User: The site to be bound here is a mostly helical surface with a greasy, partly aromatic centre and charged side chains, mainly arginines with a glutamate, around it. A binder has to cover the grease without stranding its own polar groups, and still answer the charges. The target is a DUF6922 domain-containing protein from Bacteria, and the starting binder is an antibody Fv.
Target sequence: MPEKMYALFWEYDPQTLSLDRDRDLIIGRVLSAAGWDGVRWLLSEFGESALTEWILRSRGKNLSPPRLRFWELVLSLPRSRVDEWLSEPGRKIWEERTAS
Starting heavy (H:) and light (L:) chains: VH: EVQLVESGGGLVQPGGSLRLSCAASGFDIDDYLLHWVRQAPGKGLEWVASIWGLGDDTSYADSVKGRFTISADTSKNTAYLQMNSLRAEDTAVYYCARLIFVKRDVGLYVFFYYWGQGTLVTVSS VL: DIQMTQSPSSLSASVGDRVTITCRASQSISSGSLAWYQQKPGKAPKLLIYSTSNLQSGVPSRFSGSRSGTDFTLTISSLQPEDFATYYCQQDSLSMTWTFGQGTKVELK

Computed backbone of the complex, before any changes:
């Protein structure tokens, strides 16, 4: 994991994180919060198919609405599926707390 | 249809300031990197600055760091280049450009497909 | 920092000629990161080729791109009157910086 990503993992010692063991944590945090270098790193490291599967499985719950729309564009996610996820009641509570 | 329209160019003295605008239509500027690329008269192309609004992510060429600031106003779908401490070598046509995404294998590459018409900045004493 | 050096700086050619322009990277780069642009006087640049060899939509098939090591080549198989222009290579550094070659001017002989 590049040192530029370390700031996203403030509650951990980043050098103890493993791309294999901590895959879901790393993908989820970088998708939701990284700058452009993190976007490129995710696609290079894991590939489009793995990121698509990850988002479909999680239904984008860790992503702000703008972030989820961005990944819909980049990964060509079905718009109707993303619309469904964005309309879920539990999601409004999450959006109010994270605001990003 | 994607369109980019630059404005704000003009004549300014060395040490002066100028703000360029890039009005975008046909897309949301937060979703894409937006770029400023300049070309001095009779010279080649030089990348100047880029912004990704969604990530609050900016980048600058070494020749302009500390003097130029790129920003975006999502409500106006417009990017800006604030140019301070201008020098004669900053004289150029300034283009606004938007990328296309190219997803190749496991990489994302960025190329300048959409360009504005350019706006001329002349810095002379 | 990666530098892109174009050669020649200019060339003179006749309609129908095969024209070859080279862009050399100062170190190894991905084929995915390199593009070619055409620019005519008073106009914005136009993307011709992306990722070394992929023709952008609407670009004539007489344009092609290839690579050998750190040398990237733009070829025009049979030069047409509308192809007299300046050509730039450009690479994406993958660290939010972009570098253009200095340009190659193609002139009518």
């Amino acid at each position: 994991m590049p040192e530029k990503m370390y700031a996203l993992f403030w509650e951990y010692d980043p050098q103890t994180l493993s791309l294999d063991r901590d895959r879901d944590l790393i993908i989820g945090r970088v998708l939701s919060a990284a700058g452009w270098d993190g976007v490129r790193w995710l696609l290079s490291e894991f590939g489009e198919s793995a990121l698509t599967e990850w988002i479909l499985r999680s239904r984008g719950k860790n992503l702000s609405p703008p972030r989820l729309r961005f990944w819909e564009l980049v990964l060509s996610l079905p718009r109707s599926r993303v619309d469904e996820w964005l309309s879920e009641p539990g999601r409004k509570i999450w959006e109010e707390r994270t605001a990003s | 249809e994607v369109q980019l329209v630059e404005s704000g160019g003009g004549l300014v003295q060395p040490g002066g300031s100028l703000r360029l605008s890039c009005a975008a239509s046909g897309f949301d500027i937060d979703d894409y990197l937006l770029h400023w690329v300049r070309q001095a008269p009779g010279k080649g192309l030089e990348w100047v600055a880029s912004i990704w609004g969604l990530g609050d992510d900016t980048s600058y060429a070494d020749s302009v760091k500390g003097r130029f600031t790129i920003s975006a106003d999502t409500s106006k779908n417009t990017a800006y280049l604030q140019m301070n401490s201008l020098r004669a070598e900053d004289t150029a046509v300034y283009y606004c450009a938007r990328l296309i995404f190219v997803k190749r294998d496991v990489g994302l590459y960025v190329f300048f497909y959409y360009w504005g018409q350019g706006t001329l900045v002349t810095v002379s004493s | 920092d990666i530098q892109m050096t174009q050669s020649p700086s200019s060339l003179s050619a006749s309609v129908g000629d095969r024209v070859t322009i080279t862009c050399r990277a100062s170190q190894s780069i991905s084929s995915g990161s390199l593009a070619w642009y055409q620019q005519k006087p008073g106009k914005a640049p136009k993307l011709l080729i992306y990722s070394t060899s992929n023709l952008q939509s609407g670009v004539p098939s007489r344009f092609s791109g290839s690579r050998s090591g750190t040398d990237f080549t733009l070829t025009i198989s049979s030069l047409q009157p509308e192809d007299f222009a300046t050509y730039y290579c450009q690479q994406d550094s993958l660290s939010m910086t972009w570098t253009f070659g200095q340009g190659t001017k193609v002139e009518l002989k």
What are the ground rules?

Advisor: Residues are numbered sequentially along each chain, not by an antibody scheme. Each swap's effect is inferred from how a structure prediction model scores the interface, so poses and outcomes alike are computed, not measured. Whether any of these designs really binds is unknown. The starting design is the first reference, and a swap is kept only if it is predicted to improve on the reference.

User: Start in the first heavy-chain CDR loop. Compare the H:L33Y variant with the reference: which is predicted to bind the target more tightly?

Advisor: The reference, by a large predicted margin, so it stays. H:Leu33 rests against target Trp36. In the variant, H:Tyr33 has no reliably modelled position. Tyrosine is bulkier and carries a polar hydroxyl, which may be hard to accommodate beside Trp36.

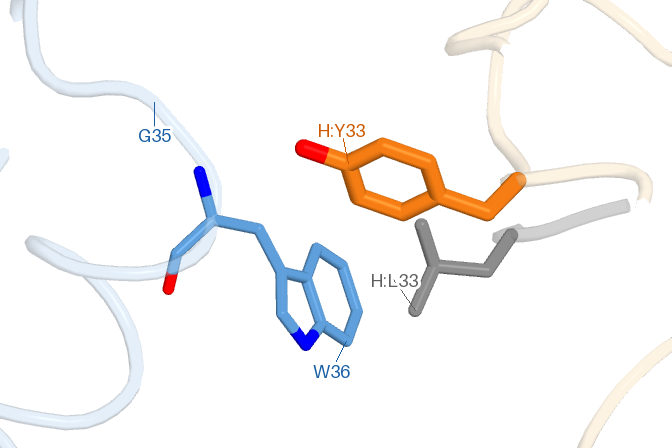
H:L33Y beside target residues Gly35 and Trp36, with the old side chain gray, the new one orange and the target's residues blue. Dashes in these pictures mark polar contacts in a single prediction; the description keeps to bonds found in a majority of the models.

User: I'm deciding whether to order the H:D31L variant, in the same loop. Is it predicted to bind better or worse than the reference?

Advisor: Better, with a large predicted gain, so H:D31L becomes the new reference. H:Asp31 only grazes target Phe70 and Leu73, whereas H:Leu31 lies against Arg69 and Phe70. The likely reason is that a hydrophobic side chain suits Phe70 better than a charged one does.

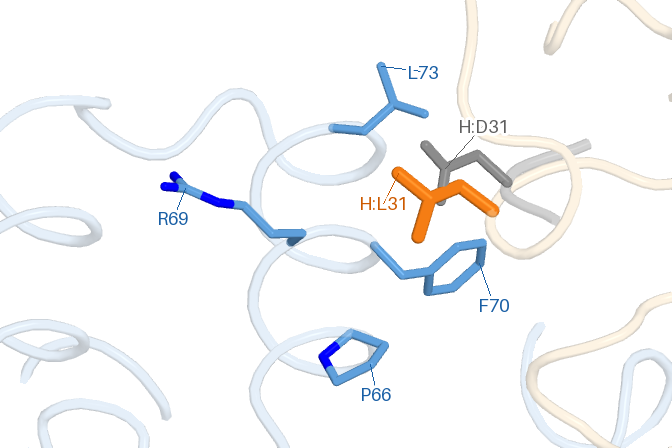
H:D31L beside target residues Pro66, Arg69, Phe70 and Leu73.

User: Now the third heavy-chain CDR loop. Following H:L108F, how does the design compare with the reference in predicted binding?

Advisor: It is predicted to bind comparably, so the reference stays. H:Leu108 touches target Trp36 and Leu43; H:Phe108 keeps both and adds Val74. Elsewhere, H:Trp52 loses its contact with Arg67. One greasy side chain replaces another, which may be why little changes.

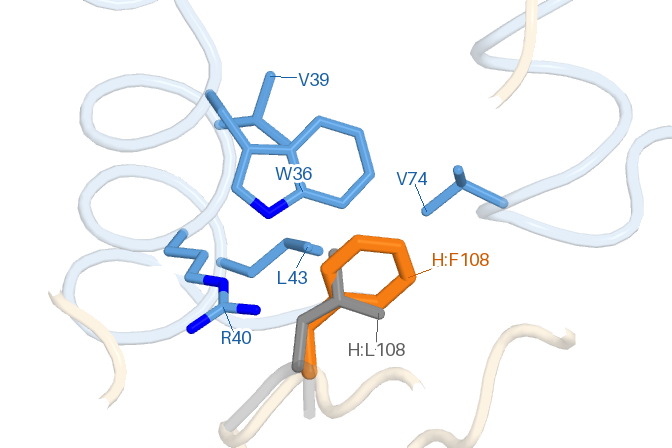
H:L108F beside target residues Trp36, Val39, Arg40, Leu43 and Val74.

User: On the light chain, does L:D92W, in the third CDR loop, confer improved predicted recognition of the target?

Advisor: No, predicted recognition worsens, and by a lot. The reference stays. L:Asp92 forms a salt bridge with target Arg40. L:Trp92 still lies against that arginine but has no charge to pair with it, and losing the charge pairing probably hurts. H:Trp52 also loses its Arg67 contact, as it does in the comparable H:L108F design.

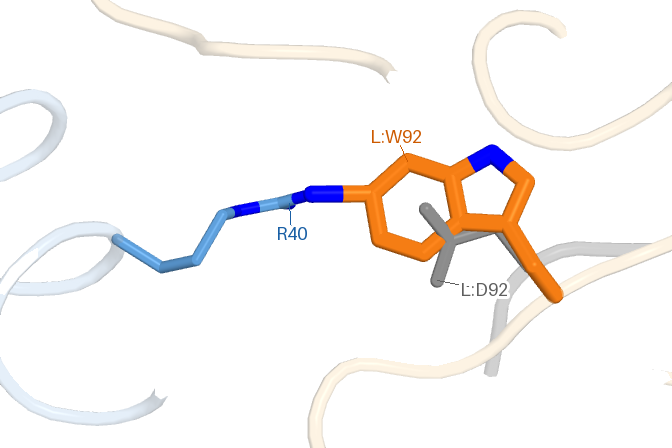
L:D92W beside target residue Arg40.

User: Compare the H:L54F variant, in the second heavy-chain CDR loop, with the reference: which is predicted to bind more tightly?

Advisor: The reference, by a wide predicted margin, and it is kept. H:Leu54 touches target Pro66, Arg67 and Phe70. H:Phe54 keeps Pro66 and Phe70 but loses Arg67. The larger ring may fit poorly here, though the one lost contact doesn't by itself explain so large a drop.

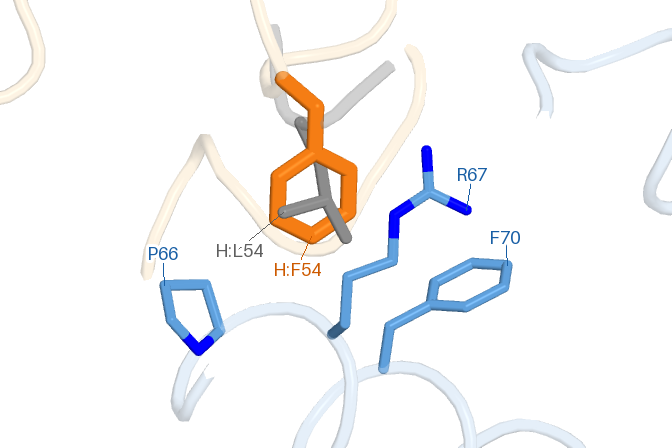
H:L54F beside target residues Pro66, Arg67 and Phe70.

User: I'm deciding whether to order the L:S95V variant, in the third light-chain CDR loop. Is it predicted to bind better or worse than the reference?

Advisor: Neither; predicted binding is about the same, and the reference stays. L:Ser95 sits at the margin, just reaching target Asp37 and Arg40, and L:Val95 does no more. With so little contact, side-chain polarity probably matters little here.

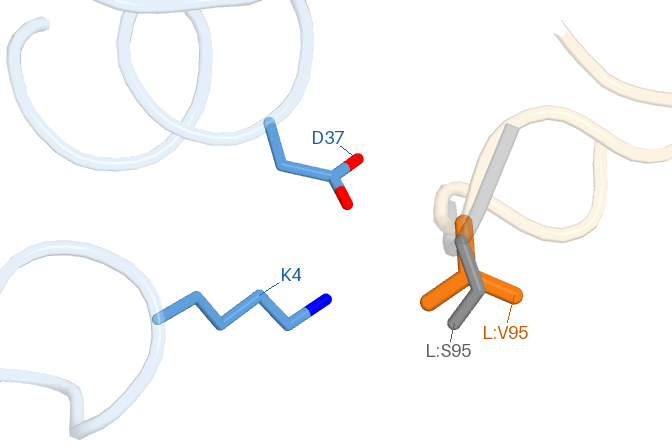
L:S95V beside target residues Lys4 and Asp37.

User: Following H:W52N, in the second heavy-chain CDR loop, how does the design compare with the reference in predicted binding?

Advisor: It is predicted to bind far worse, so the reference stays. H:Trp52 spreads over target Gly35, Trp36, Val39, Arg67 and Phe70. H:Asn52 has no reliably modelled position. A small polar side chain probably can't replace that broad aromatic surface.

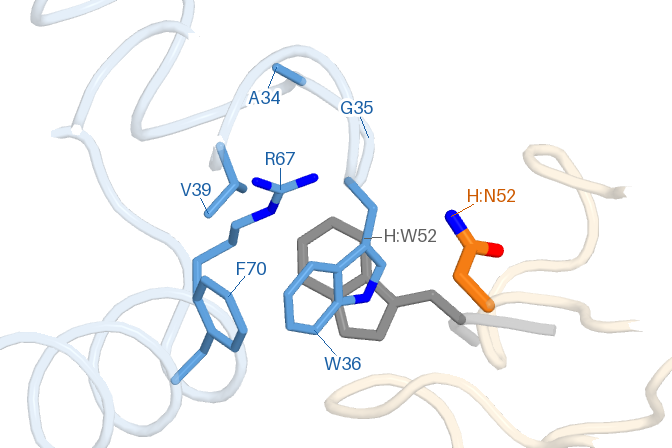
H:W52N beside target residues Ala34, Gly35, Trp36, Val39, Arg67 and Phe70.

User: Does H:K103Y, in the third heavy-chain CDR loop, confer improved predicted recognition?

Advisor: No; predicted recognition is essentially unaffected, and the reference stays. H:Lys103 forms a salt bridge with target Glu48, and its side chain hydrogen-bonds to the backbone of Val74. H:Tyr103 gives up both, but it still touches Glu48, adds Leu43 and hydrogen-bonds to the backbone of Glu48. The new contacts may roughly offset the lost ones.

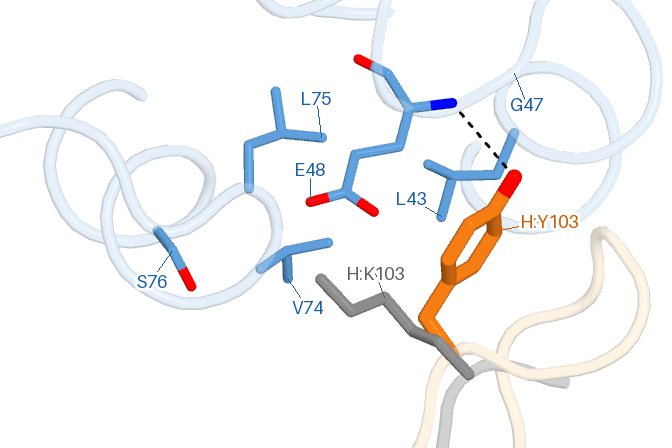
H:K103Y beside target residues Leu43, Gly47, Glu48, Val74, Leu75 and Ser76.

User: Back to light-chain position 92. Compare the L:D92R variant with the reference: which is predicted to bind the target more tightly?

Advisor: The reference, by a plain predicted margin, so it is kept. The salt bridge from L:Asp92 to target Arg40 is gone, and L:Arg92 places a second positive charge near that arginine. A new hydrogen bond from the backbone of L:Leu94 to Arg40 doesn't rescue the design. Like L:D92W, this swap removes the negative charge facing Arg40, which probably accounts for at least part of both losses.

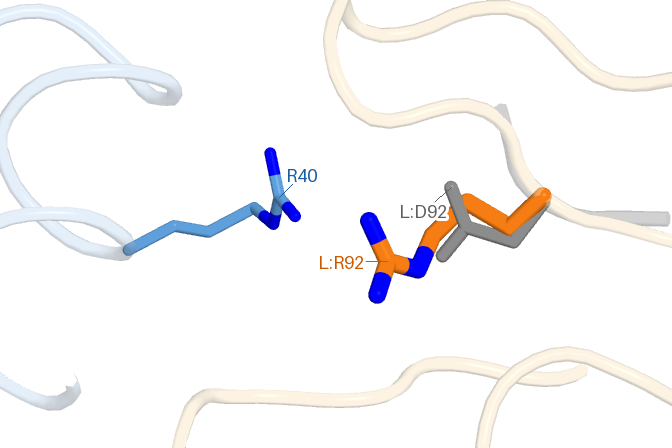
L:D92R beside target residue Arg40.

User: I'm deciding whether to order the H:D57L variant, in the second heavy-chain CDR loop. Is it predicted to bind better or worse than the reference?

Advisor: Worse; predicted binding drops, and the reference stays. The side chain of H:Asp57 hydrogen-bonds to the backbone of target Trp36 and touches Gly35. H:Leu57 keeps the Gly35 contact but can't make the hydrogen bond, which is the likely cost. H:Leu31 gains a contact with Leu73, yet the design still scores lower.

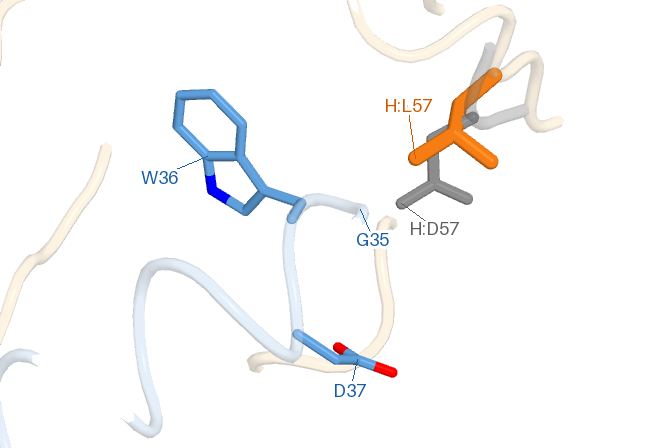
H:D57L beside target residues Gly35, Trp36 and Asp37.

User: Following H:L33M, back in the first heavy-chain CDR loop, how does the design compare with the reference in predicted binding?

Advisor: It is predicted to bind comparably, so the reference stays. H:Met33 keeps the contact with target Trp36 that H:Leu33 makes. Both side chains are hydrophobic and similar in size, unlike the tyrosine of H:L33Y, which probably explains the different result. The backbone of L:Leu94 also gains a hydrogen bond to Arg40, without a predicted benefit overall.

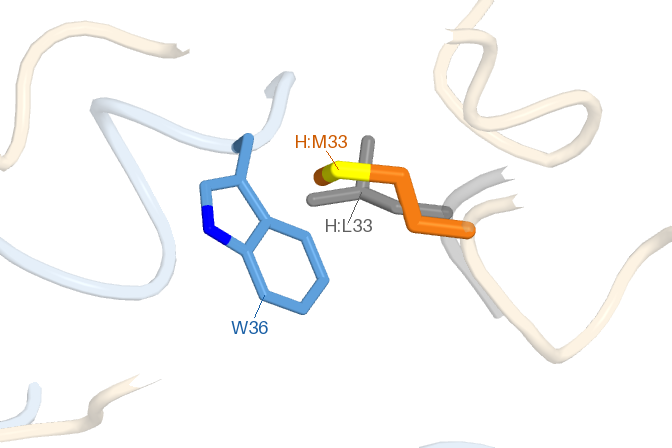
H:L33M beside target residue Trp36.

User: Does H:W52E confer improved predicted recognition of the target?

Advisor: No, predicted recognition worsens greatly, and the reference stays. H:Glu52 still touches target Trp36 and its side chain hydrogen-bonds to that residue's backbone, but the contacts of H:Trp52 with Gly35, Val39, Arg67 and Phe70 disappear. H:Asp57 also loses its hydrogen bond to the Trp36 backbone, while H:Leu108 picks up a contact with Arg40. As with H:W52N, losing the large aromatic surface is the probable cause.

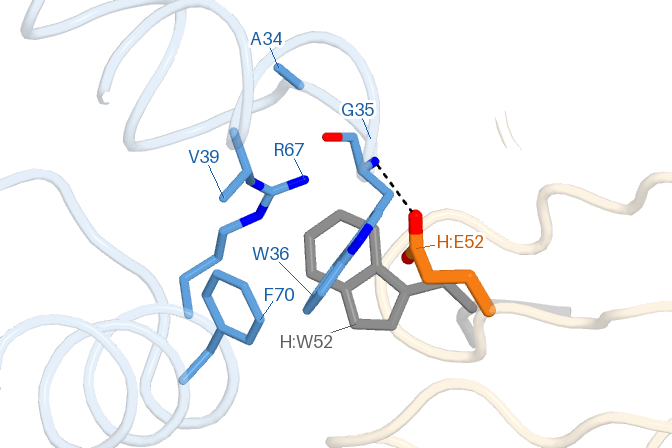
H:W52E beside target residues Ala34, Gly35, Trp36, Val39, Arg67 and Phe70.

User: Compare the L:S95R variant with the reference: which is predicted to bind the target more tightly?

Advisor: Neither; they look equivalent in the predictions, and the reference stays. L:Arg95, like L:Ser95, only just reaches target Asp37 and Arg40. As with L:S95V, the slight contact probably leaves this position with little influence.

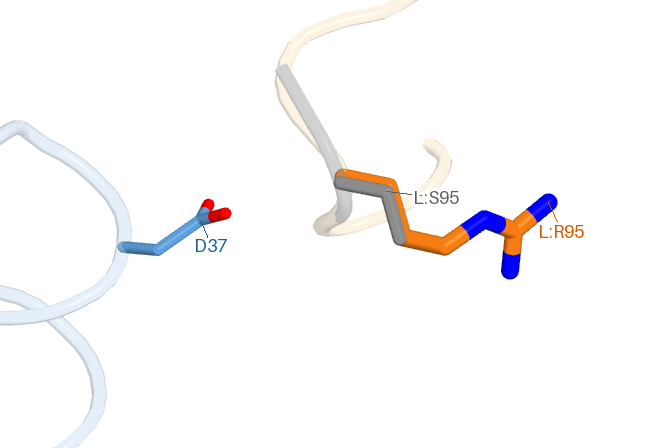
L:S95R beside target residue Asp37.

User: I'm deciding whether to order the H:V106I variant, in the third heavy-chain CDR loop. Is it predicted to bind better or worse than the reference?

Advisor: Neither; it is predicted to be about the same, so the reference stays. H:Val106 shares a backbone-to-backbone hydrogen bond with target Ser44. That bond is absent from the H:Ile106 model, where the side chain rests against Ser44 instead. The contacts don't show clearly why the two come out level.

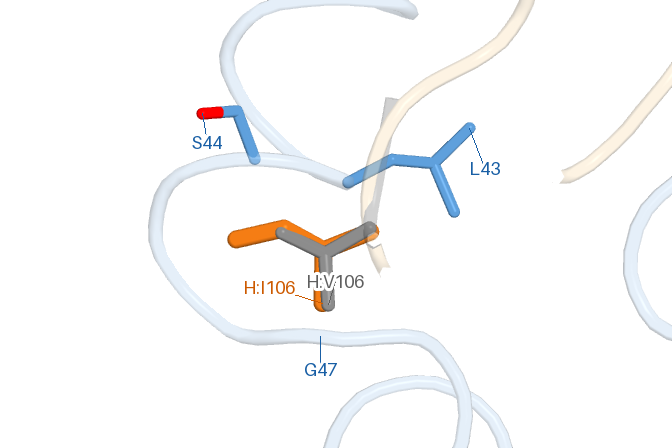
H:V106I beside target residues Leu43, Ser44 and Gly47.

User: Following H:V106G at the same position, how does the design compare with the reference in predicted binding?

Advisor: It is predicted to bind better, a plain gain, so the reference now carries H:D31L and H:V106G. H:Gly106 keeps the backbone hydrogen bond with target Ser44 while shedding the side chain. The backbone of L:Leu94 gains a hydrogen bond to Arg40, but that also appears in the comparable H:L33M design, so it can't be credited with confidence. Less bulk may help, though the larger isoleucine did no predicted harm, so the cause remains uncertain.

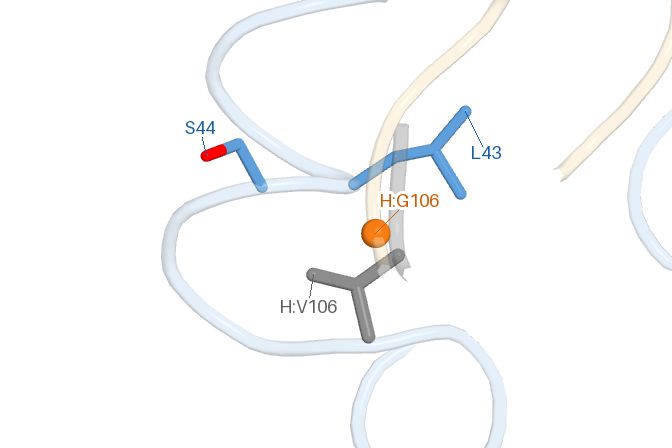
H:V106G beside target residues Leu43 and Ser44.

User: Does H:V110A, in the same loop, confer improved predicted recognition?

Advisor: No, predicted recognition worsens, and the reference stays. H:Val110 rests against target Trp36, which H:Ala110 hardly reaches, and H:Leu99 loses its Trp36 contact too. H:Phe101 gains Phe70 and H:Lys103 gains Val74, while the backbone hydrogen bond to Arg40 passes from L:Leu94 to L:Ser93. Alanine's smaller side chain probably leaves Trp36 less well covered.

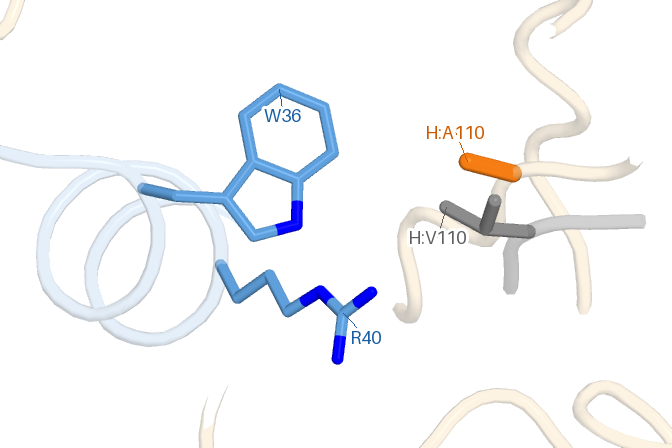
H:V110A beside target residues Trp36 and Arg40.

User: Compare the H:L31D variant, which puts the original aspartate back, with the reference: which is predicted to bind more tightly?

Advisor: The reference, by a plain predicted margin, so it is kept. H:Leu31 now touches target Pro66, Arg69, Phe70 and Leu73; H:Asp31 only skims Phe70 and Leu73. The L:Leu94 backbone hydrogen bond to Arg40 is lost as well. This agrees with H:D31L: leucine is predicted to be the better choice with either valine or glycine at H:106, probably because it is hydrophobic.

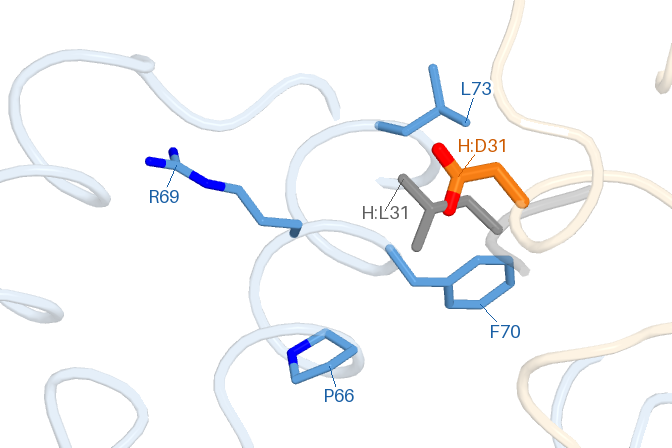
H:L31D beside target residues Pro66, Arg69, Phe70 and Leu73.

User: Which design is the overall best, and what is its sequence?

Advisor: The best is the starting Fv with H:D31L and H:V106G. It is predicted to bind far better than the start, and its interface is modelled with confidence.
Best design, heavy and light chains: VH: EVQLVESGGGLVQPGGSLRLSCAASGFDIDLYLLHWVRQAPGKGLEWVASIWGLGDDTSYADSVKGRFTISADTSKNTAYLQMNSLRAEDTAVYYCARLIFVKRDGGLYVFFYYWGQGTLVTVSS VL: DIQMTQSPSSLSASVGDRVTITCRASQSISSGSLAWYQQKPGKAPKLLIYSTSNLQSGVPSRFSGSRSGTDFTLTISSLQPEDFATYYCQQDSLSMTWTFGQGTKVELK

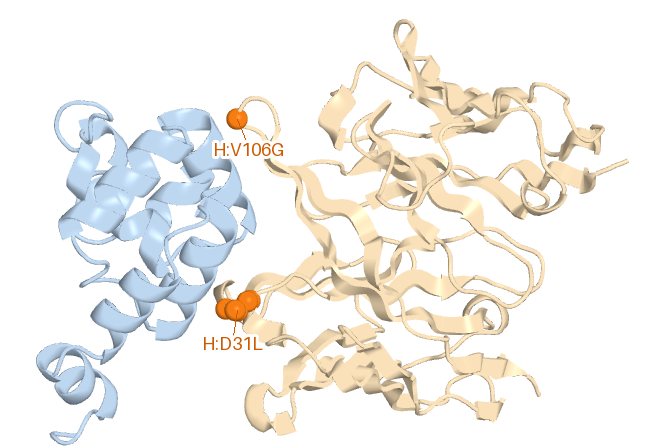
The whole final complex, with the target pale blue, the binder pale orange and the side chains that differ from the start, at H:31 and H:106, as orange spheres.

User: So what does this target want from a binder?

Advisor: The predictions favor a greasy heavy-chain surface centred on target Trp36 and Phe70. H:52 wants its broad tryptophan; asparagine and glutamate both cost heavily. H:31 wants leucine rather than aspartate. H:33 accepts leucine or methionine but not tyrosine, H:54 prefers leucine to phenylalanine, and H:110 prefers valine to alanine. H:108 takes leucine or phenylalanine equally well.

Polar groups earn their place where they have a partner. H:Asp57 is favored over leucine, probably for its hydrogen bond to the Trp36 backbone. L:92 should stay aspartate, facing Arg40; tryptophan and arginine both look worse. At H:103, lysine and tyrosine look interchangeable, so the salt bridge to Glu48 seems replaceable.

At H:106, beside Ser44, glycine is favored over valine, and isoleucine merely matches valine; the reason is unsettled. L:95 tolerates serine, valine or arginine, so it offers little leverage.

What to avoid, then, is polar replacement of the side chains covering Trp36 and Phe70, extra bulk at H:33 or H:54, trimming at H:110, and loss of the negative charge opposite Arg40.